This site asks a binder to manage mixed chemistry. The target, a DUF4258 domain-containing protein from the DPANN group, exposes aromatic rings, including its C-terminal tryptophan, among acidic and basic side chains. Rings gain from burial, whereas buried polar groups need partners to replace water. The structures and binding outcomes that follow all come from computation, and none has been measured.

Target: MALKIRYSKYAREQMVLRGITEREVEEGIRKGIKQFQPPNKILSEYSYYTVVYKKIKDTCFVITIKPRW

Starting antibody Fv: VH: QVQLQESGAEVMKPGASVKISCKATGYSSTGGPMEWVKQRPGHGLEWIGEIIPANGRTYYNEKFKGKATFTADTSSNTAYMQLSSLTSEDSAVYYCARPIFGNAYWGQGTTLTVSS VL: DIELTQSPATLSVTPGDSVSLSCRASQSVSNYLHWYQQKSHESPRLLIKYANQLMSGIPSRFSGSGSGTDFTLSINSVETEDFGMYFCQQGNTRPVTFGGGTKLEIK

Predicted complex (target, then binder):
């Protein structure tokens, strides 16, 4: 089932800077190891990056992409 | 709690190949990288690259392309680094490391001595 | 590659002194700068992540500051167990790079 994903402007900038595609972000959200960061952020660590997002109804809103190391 | 156990010290001749292992215990990782780092006296720490065991993807520092080859065996939670065509410049301590949610777990280091 | 230049190369101090170690990046690494301690014959130990976040179990006499290109590790009232090597590491841009280190030694 396809994920509904939206990106902040900052997340788009980080994706360009780090060479991370929308497919890679989706893969990270699906397969990454999760950690909750209060009040409402989810960190999904996958591959060499971390996707930081929050869930708004049925949509994953991507706030940023962080390096893991 | 993550623990990384590396294989034992190696003494090798120039031109040979060696394979260093790094076994992860205490935590099952399905998507995270295993990093490899070289440390020589006087040269500090150099990142060799990483492997993502869950999908087999590798990323090499350009300086080590052709020198290092990463593999992994997910069934045994073990990552491997092979170093080929050894020279004295390859004598170093080699670490595996794993970054997890802001922490960094390091193996104990594998000392490689390449002597003519 | 992002070069990390640590200074000074060596700090000779007496226990009880307070010190600051510098790490300068050749271009911005945002806050993706981490500090490690390494004692003789041991693996590196993460002290501070993301410039200023002290790791659990690390004494509060350690602190970090800075962002972008200029970073500082501070040790307030050095203790005897603090002597060893200190490295900065950036993860903002591949390849991951480390500074050359600062040796903290007893005067």
């Amino acid at each position: 089932m396809a994920l509904k994903i939206r990106y902040s402007k900052y997340a788009r900038e980080q994706m360009v800077l780090r060479g991370i595609t929308e497919r890679e972000v989706e893969e990270g959200i699906r397969k990454g190891i999760k950690q909750f960061q209060p009040p409402n952020k989810i960190l999904s660590e996958y591959s060499y990056y971390t996707v930081v997002y929050k869930k708004i109804k049925d949509t994953c809103f991507v706030i940023t992409i962080k390096p893991r190391w | 709690q993550v623990q990384l156990q590396e294989s034992g010290a190696e003494v090798m001749k120039p031109g040979a190949s060696v394979k260093i292992s790094c076994k992860a215990t205490g935590y099952s990782s399905t998507g995270g990288p295993m990093e490899w780092v070289k440390q020589r006296p006087g040269h500090g720490l150099e990142w060799i690259g990483e492997i993502i065991p869950a999908n087999g993807r590798t990323y090499y520092n350009e300086k080590f392309k052709g020198k290092a080859t990463f593999t992994a065996d997910t069934s045994s939670n073990t990552a491997y680094m092979q170093l080929s065509s050894l020279t004295s410049e390859d004598s170093a301590v080699y670490y595996c490391a794993r970054p997890i949610f802001g922490n960094a777990y390091w193996g104990q280091g594998t000392t490689l001595t390449v002597s003519s | 590659d992002i070069e990390l230049t640590q200074s000074p190369a060596t700090l000779s101090v007496t226990p009880g002194d307070s010190v600051s170690l510098s790490c300068r990046a050749s271009q911005s690494v945002s806050n993706y700068l981490h500090w490690y301690q390494q004692k003789s014959h041991e693996s590196p130990r993460l002290l501070i992540k993301y410039a200023n976040q002290l790791m659990s179990g690390i004494p509060s006499r350690f602190s970090g500051s800075g962002s972008g290109t200029d970073f500082t590790l501070s040790i307030n009232s050095v203790e005897t167990e603090d002597f060893g090597m200190y490295f900065c590491q950036q993860g903002n841009t591949r390849p991951v790079t480390f500074g050359g280190g600062t040796k903290l030694e007893i005067k």

Heavy- and light-chain residues carry the prefixes H: and L:, target residues carry none, and numbering runs sequentially along each chain. Each step modifies the parent sequence, the best design so far.

## Step 1: Heavy CDR1 and CDR3

H:Gly32His, H:Pro33Asn and H:Phe101Trp replace a glycine grazing Ser47 and Arg68, a proline against Arg68, and a ring lying across Ile33, Lys34, Gln35, Leu43 and Glu45. The variant is predicted to bind more weakly and is dropped. H:His32 and H:Asn33 hydrogen-bond to Glu45 and Arg68 respectively, but H:Trp101 covers only Ile33 and Glu45. That smaller footprint may contribute, although no substitution is tested alone.

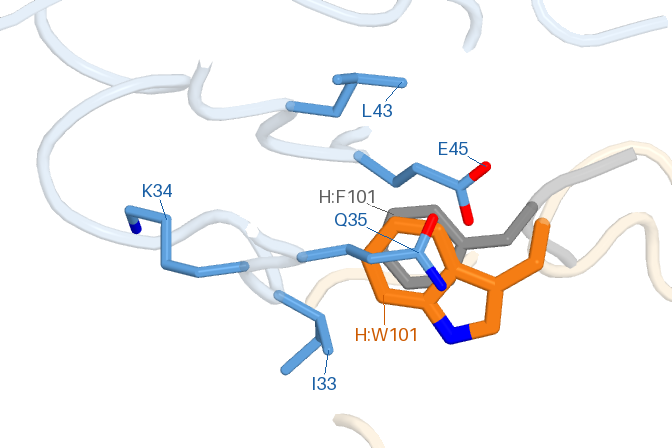
H:Phe101Trp beside Ile33, Gln35, Leu43 and Glu45, with the old side chain gray, the new one orange and target residues blue. In every panel, a dashed line is a polar contact in that particular model; a bond that most other predictions lack is treated as absent in the text.

## Step 2: Around Ser47 and Trp69

H:Pro33Asn, H:Ile52Asn and L:Val96Trp alter residues resting on Arg68, Ser47 and Trp69, respectively. The modelled interface improves, and this becomes the parent sequence. H:Asn33 forms a backbone hydrogen bond with Ser47, H:Asn52 bonds to Tyr46, and L:Trp96 reaches both Tyr48 and Trp69. Unlike proline, asparagine has a backbone NH to donate. Better polar pairing and broader aromatic packing plausibly share the credit.

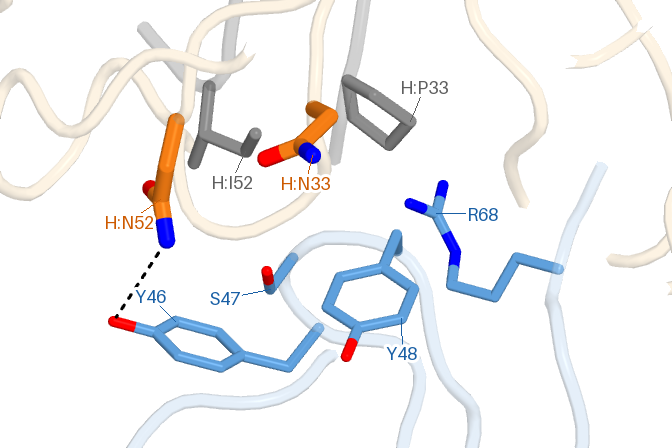
H:Pro33Asn and H:Ile52Asn near Tyr46, Ser47 and Arg68.

## Step 3: Pocket walls

H:Glu35Asp and H:Ala97His change residues lining the pocket around Trp69, while H:Ile100Leu changes one touching Ile33. The combination is computed to be unfavorable and is discarded. Both pocket residues still meet Trp69, but L:Gln89 loses its bond to that residue's backbone and H:Leu100 only skims the target. The larger histidine may crowd the pocket.

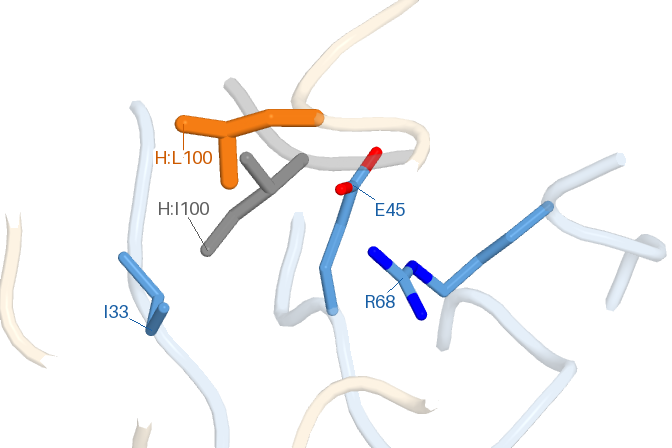
H:Ile100Leu near Ile33, Glu45 and Arg68.

## Step 4: Light-chain tyrosines

H:Glu35Asp, beside Trp69, now accompanies L:Tyr32Arg and L:Tyr50Asn. The first tyrosine packs against Lys66 and Pro67, and the second brushes the same stretch. Predicted binding is essentially unchanged, so the parent sequence stays. H:Asp35 bonds to Trp69 and L:Arg32 to the backbone of Pro67 and Trp69, while L:Asn50 loses touch. New hydrogen bonds may simply offset lost contacts.

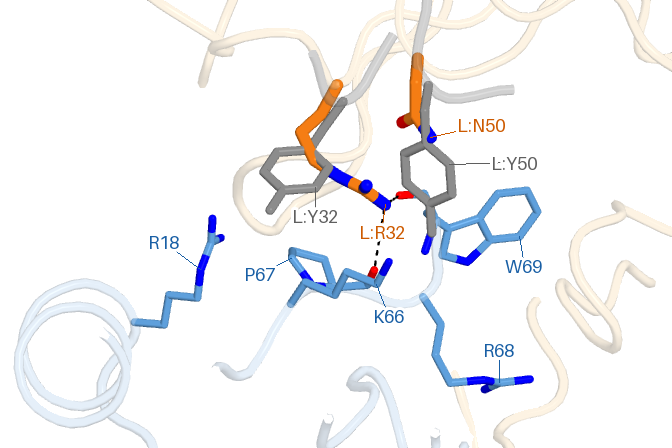
L:Tyr32Arg and L:Tyr50Asn near Lys66, Pro67, Arg68 and Trp69.

## Step 5: Three loops

H:Gly32Gln, H:Ile100Thr and L:Arg94Leu replace a glycine skimming Tyr46, Ser47 and Arg68, an isoleucine on Ile33, and an arginine on Tyr48. The modelled interface deteriorates sharply, and the variant is set aside. H:Gln32 bonds to Glu45, but H:Thr100 leaves Ile33 and H:Pro99 stops packing on Arg68. L:Leu94 still meets Tyr48, though without the positive charge that can favor an aromatic face.

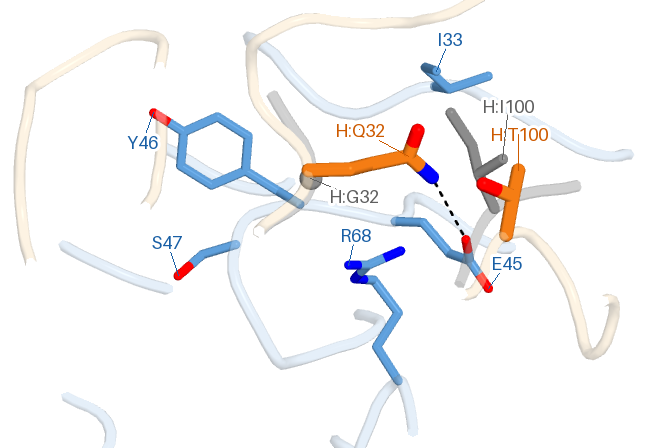
H:Gly32Gln and H:Ile100Thr near Ile33, Glu45 and Arg68.

## Step 6: Both CDR3 loops

H:Ile100Leu, at Ile33, joins H:Gly102Ala and L:Gly91Arg. The heavy-chain glycine bonds through its backbone to Glu45, and the light-chain glycine lightly touches Pro67 and Trp69. This set is predicted to diminish binding greatly and is rejected. Although L:Arg91 reaches Trp69 and the Arg68 backbone, H:101 and H:102 both lose their backbone bonds to Glu45. Side chains in place of these glycines may distort the fit.

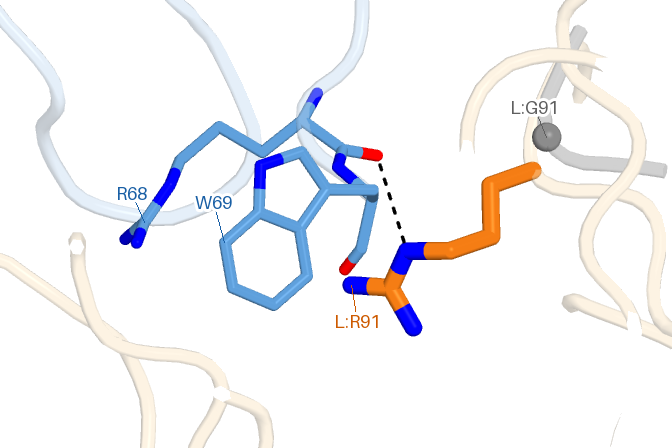
L:Gly91Arg beside Arg68 and Trp69.

## Step 7: Two glycines and a ring

H:Gly31Arg, H:Phe101Tyr and L:Gly91Asn affect a backbone partner of Ser47, the residue contacting Ile33 and Glu45, and the glycine near Trp69. The variant is predicted to bind far more weakly and is not kept. No reliable bound arrangement emerges, so contacts cannot explain the loss.

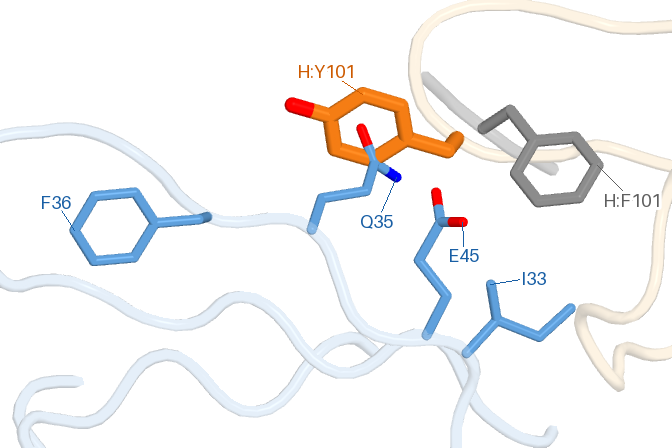
H:Phe101Tyr, overlaid on the parent's pose, near Ile33, Gln35, Phe36 and Glu45.

## Step 8: Aliphatic side chains

H:Ala54Val, L:Gln89Leu and L:Arg94Ile replace an alanine just reaching Tyr46, a glutamine bonded to the Trp69 backbone, and the arginine on Tyr48. The result is computed to be strongly unfavorable, leaving the parent sequence in place. L:Leu89 packs on Trp69 but its side chain cannot hydrogen-bond, and neither H:Val54 nor L:Ile94 holds a steady contact. Polar groups appear to have been surrendered for little new packing.

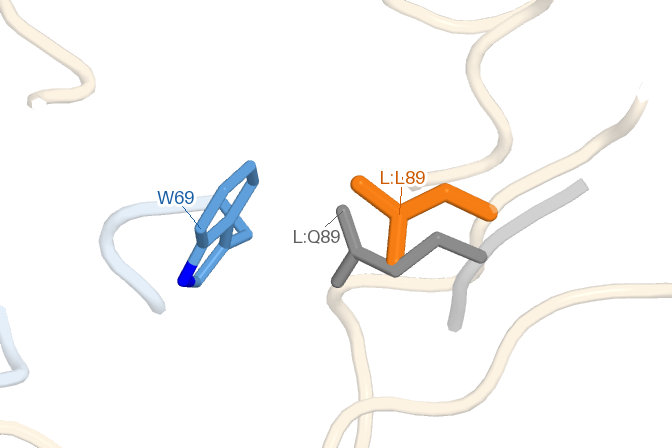
L:Gln89Leu beside Trp69.

## Step 9: Small loop residues

H:Ser29Asp changes a contact with Ile33, H:Gly102Phe a backbone partner of Glu45, and L:Gly91Gln the neighbor of Pro67 and Trp69. Predicted binding falls steeply, and the variant is abandoned. The complex is too uncertain to interpret, though crowding at the former glycines is conceivable.

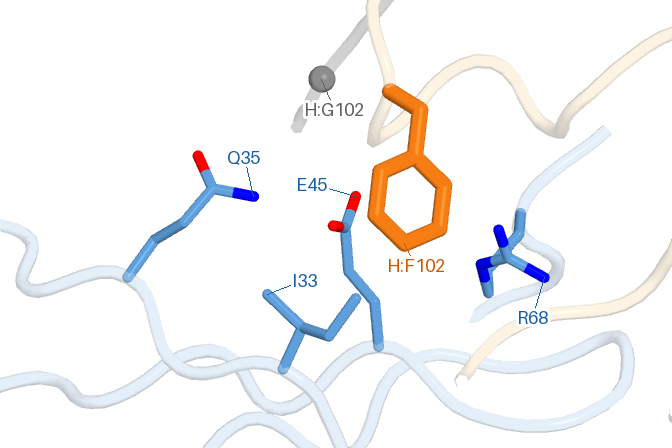
H:Gly102Phe, overlaid on the parent's pose, near Ile33, Gln35, Glu45 and Arg68.

## Step 10: Along the target strands

H:Gly32His and H:Phe101Trp return, this time with H:Pro99Val. The glycine grazes Tyr46, Ser47 and Arg68, the phenylalanine contacts Ile33 and Glu45, and the proline meets Arg68 and Trp69. Together they are predicted to boost binding, giving a new parent sequence. H:His32 packs on Ile33 and bonds to Glu45, H:Val99 preserves the proline's contacts, and H:Trp101 extends over Lys34, Gln35 and Leu43. The contrast with step 1 suggests that the surrounding residues govern how the indole settles.

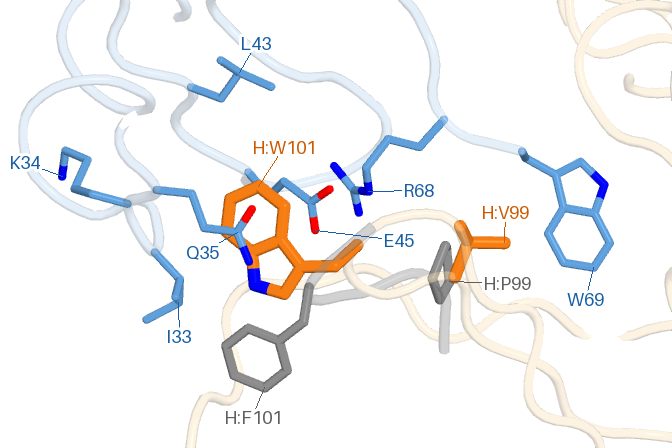
H:Phe101Trp and H:Pro99Val near Ile33, Gln35, Leu43, Glu45, Arg68 and Trp69.

## Step 11: Near Tyr46 and Trp69

H:Gly31Pro alters a backbone partner of Ser47, H:Asn52Leu a residue now only brushing Tyr46 and Ser47, and L:Gly91Arg the glycine by Trp69. Much weaker binding is predicted, so none is retained. All three add packing, yet H:Glu35 leaves Trp69 and H:Asn55 loses its bond to Glu27. The extra bulk may shift the partners out of register.

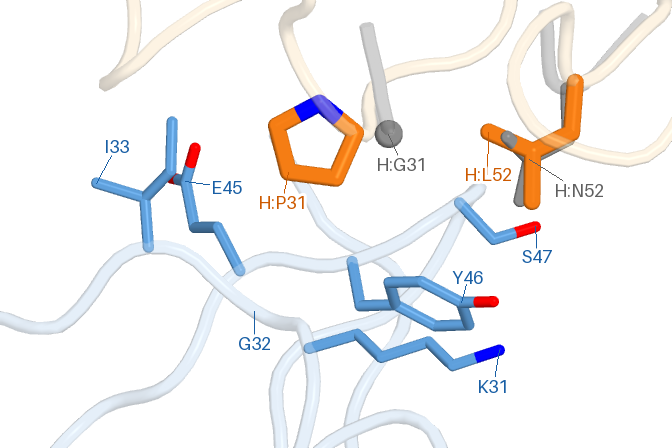
H:Gly31Pro and H:Asn52Leu near Ile33, Tyr46 and Ser47.

## Step 12: Two leucines and a methyl

H:Gly31Leu, H:Ala54Leu and L:Gly91Ala enlarge small residues next to Ser47, Tyr46 and Trp69, respectively. The modelled interface deteriorates markedly, and the parent sequence stands. H:Leu31 gains Ile33 and Tyr46, and H:Leu54 reaches Lys31, but L:Gln89 loses its bond to the Trp69 backbone. Every variant replacing L:Gly91 has fared badly, hinting that even a methyl is unwelcome there, although other substitutions were always present.

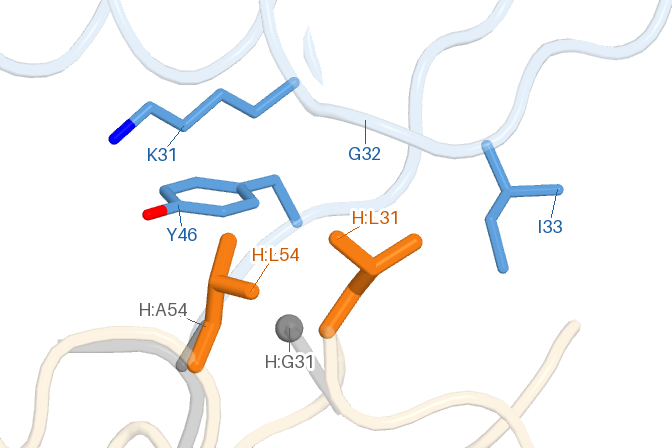
H:Gly31Leu and H:Ala54Leu near Lys31, Ile33 and Tyr46.

## Step 13: Heavy CDR2 and light CDR3

H:Ala54Glu, L:Asn92Tyr and L:Pro95Leu replace the alanine near Tyr46, an asparagine bonded to Arg18, and a proline with no stable target contact. The variant is predicted to bind more tightly and becomes the parent sequence. H:Glu54 forms a salt bridge with Lys31 and a hydrogen bond with Tyr46, which may outweigh repulsion from nearby Glu27. L:Tyr92 keeps the backbone bond to Arg18, and L:Leu95 remains out of contact. L:Tyr32 and L:His34 now pack on Trp69 while H:Glu35 and H:Ala97 withdraw, so the glutamate may not act alone.

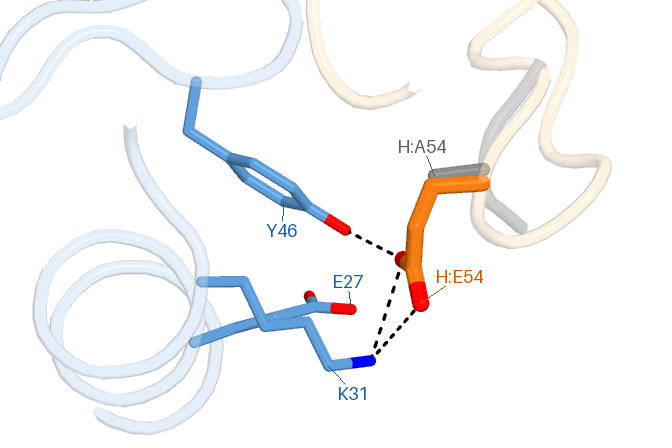
H:Ala54Glu among Glu27, Lys31 and Tyr46.

## Step 14: Added rings

H:Arg57Tyr replaces a salt-bridge partner of Glu27, H:Ala104Pro a residue skimming Trp69, and L:Tyr32Trp a ring on Pro67 and Trp69. The computed outcome is neutral, and the parent sequence is kept. H:Pro104 packs on Trp69 and L:Trp32 adds Lys66, perhaps compensating for H:Tyr57 losing contact.

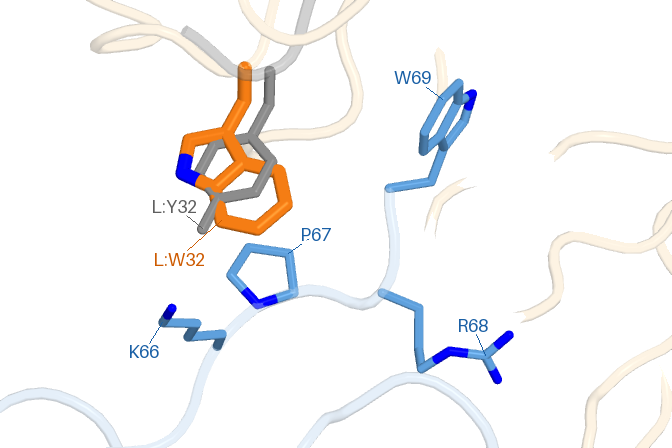
L:Tyr32Trp beside Lys66, Pro67 and Trp69.

## Step 15: Both CDR1 loops

H:Asn33His, L:Tyr32Leu and L:His34Ser change a contact with Ser47 and two rings against Trp69, of which the histidine also bonds to its backbone. They are computed to be highly unfavorable and are discarded. H:His33 bonds to Ser47 and the Tyr48 backbone, but L:Leu32 retains only Pro67, L:Ser34 scarcely reaches Trp69, and L:Tyr36 loses its bond to it. Opening the tryptophan's pocket is a likely cost.

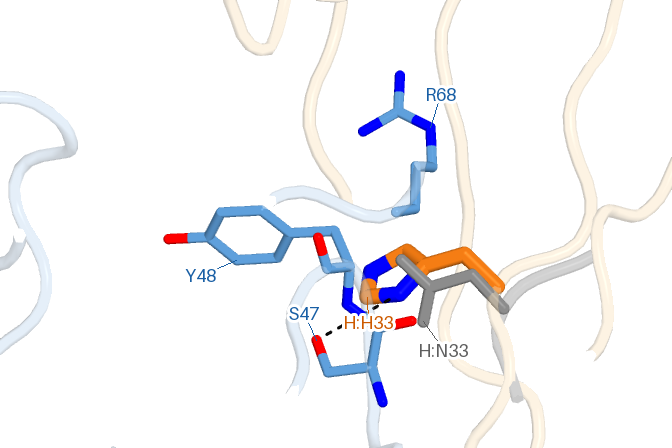
H:Asn33His beside Ser47, Tyr48 and Arg68.

## Step 16: Conservative exchanges

H:Gly31Ser, H:Ile100Leu and H:Trp101Phe alter a backbone partner of Ser47, a residue brushing Glu45 and Arg68, and the indole spanning the strands. Predicted binding holds steady, and the parent sequence remains. H:Phe101 gives up Lys34 and Leu43 but keeps its backbone bond to Glu45, while H:Leu100 stays peripheral. H:Ser31 adds Ile33 packing and a bond to the Lys31 backbone, possibly balancing the smaller ring.

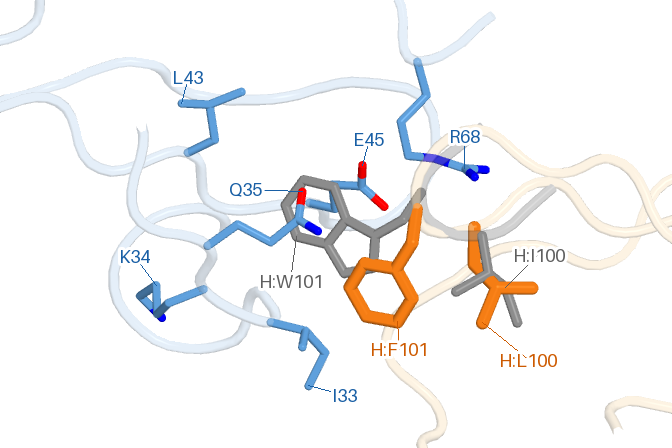
H:Trp101Phe and H:Ile100Leu near Ile33, Lys34, Gln35, Leu43 and Glu45.

## Step 17: Moving a charge

H:Asn33His, at Ser47, joins H:Asn55Arg and L:Arg94Met, which replace a hydrogen-bond partner of Glu27 and Tyr46 and the arginine on Tyr48. The variant is predicted to bind much more weakly and is rejected. H:Arg55 pairs with Glu27 but approaches the like-charged Arg23, H:Arg57 switches from Glu27 to Glu24, and H:Glu54 loses Tyr46. H:His33 and L:Met94 both pack on Tyr48. A disrupted polar network may explain the drop, although the other two positions also changed in earlier unfavorable variants.

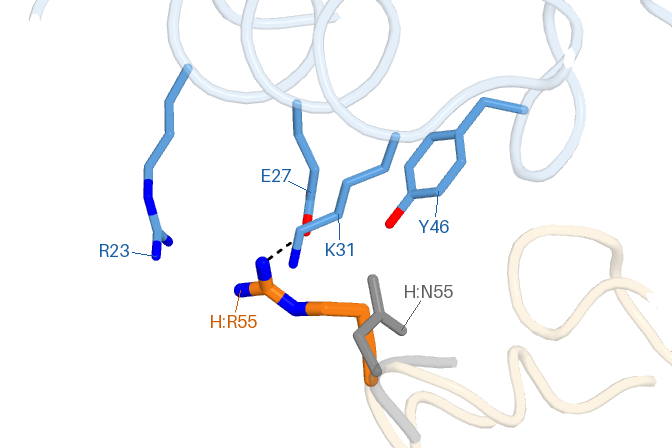
H:Asn55Arg near Arg23, Glu27, Lys31 and Tyr46.

## What the site favors

The best design comes from step 13 and carries the substitutions of steps 2, 10 and 13. Its modelled interface is confident, and it is predicted to bind far more tightly than the starting antibody.

Final design: VH: QVQLQESGAEVMKPGASVKISCKATGYSSTGHNMEWVKQRPGHGLEWIGEINPENGRTYYNEKFKGKATFTADTSSNTAYMQLSSLTSEDSAVYYCARVIWGNAYWGQGTTLTVSS VL: DIELTQSPATLSVTPGDSVSLSCRASQSVSNYLHWYQQKSHESPRLLIKYANQLMSGIPSRFSGSGSGTDFTLSINSVETEDFGMYFCQQGYTRLWTFGGGTKLEIK

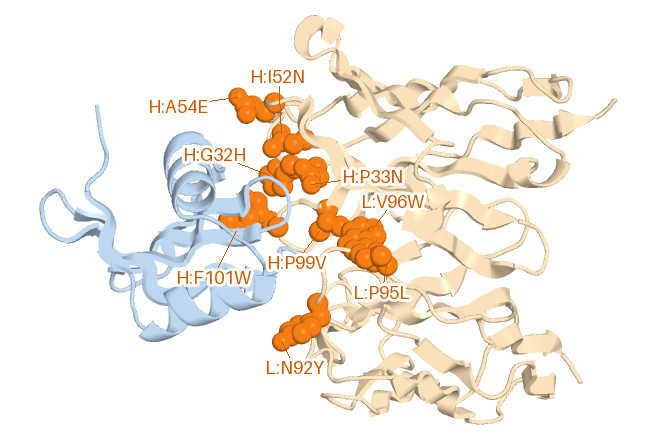
The whole final complex, with the target pale blue, the binder pale orange and side chains that differ from the start as orange spheres.

The predictions favor enclosing Trp69 with rings at L:32, L:34, L:50 and L:96, supported by hydrogen bonds from L:His34, L:Tyr36 and L:Gln89. They also favor tryptophan or phenylalanine at H:101 over the Ile33 patch, with its backbone and H:His32 bonded to Glu45. Around Tyr46, Glu27 and Lys31, the preferred side chains are polar: asparagines at H:52 and H:55, glutamate at H:54, and arginine at H:57, whose loss was tolerated alongside added packing elsewhere. Ser47 is met by the H:31 backbone and H:Asn33, and Tyr48 by L:Arg94.

Because substitutions always came in groups, the cautions are inferences. The predictions argue against adding side chains at L:Gly91 or H:Gly102, making L:94 hydrophobic, placing histidine at H:33 or arginine at H:55, and shrinking L:32 and L:34 together. Extra packing is a poor trade in these models when it disturbs the hydrogen bonds around Trp69, Glu45 and Tyr46.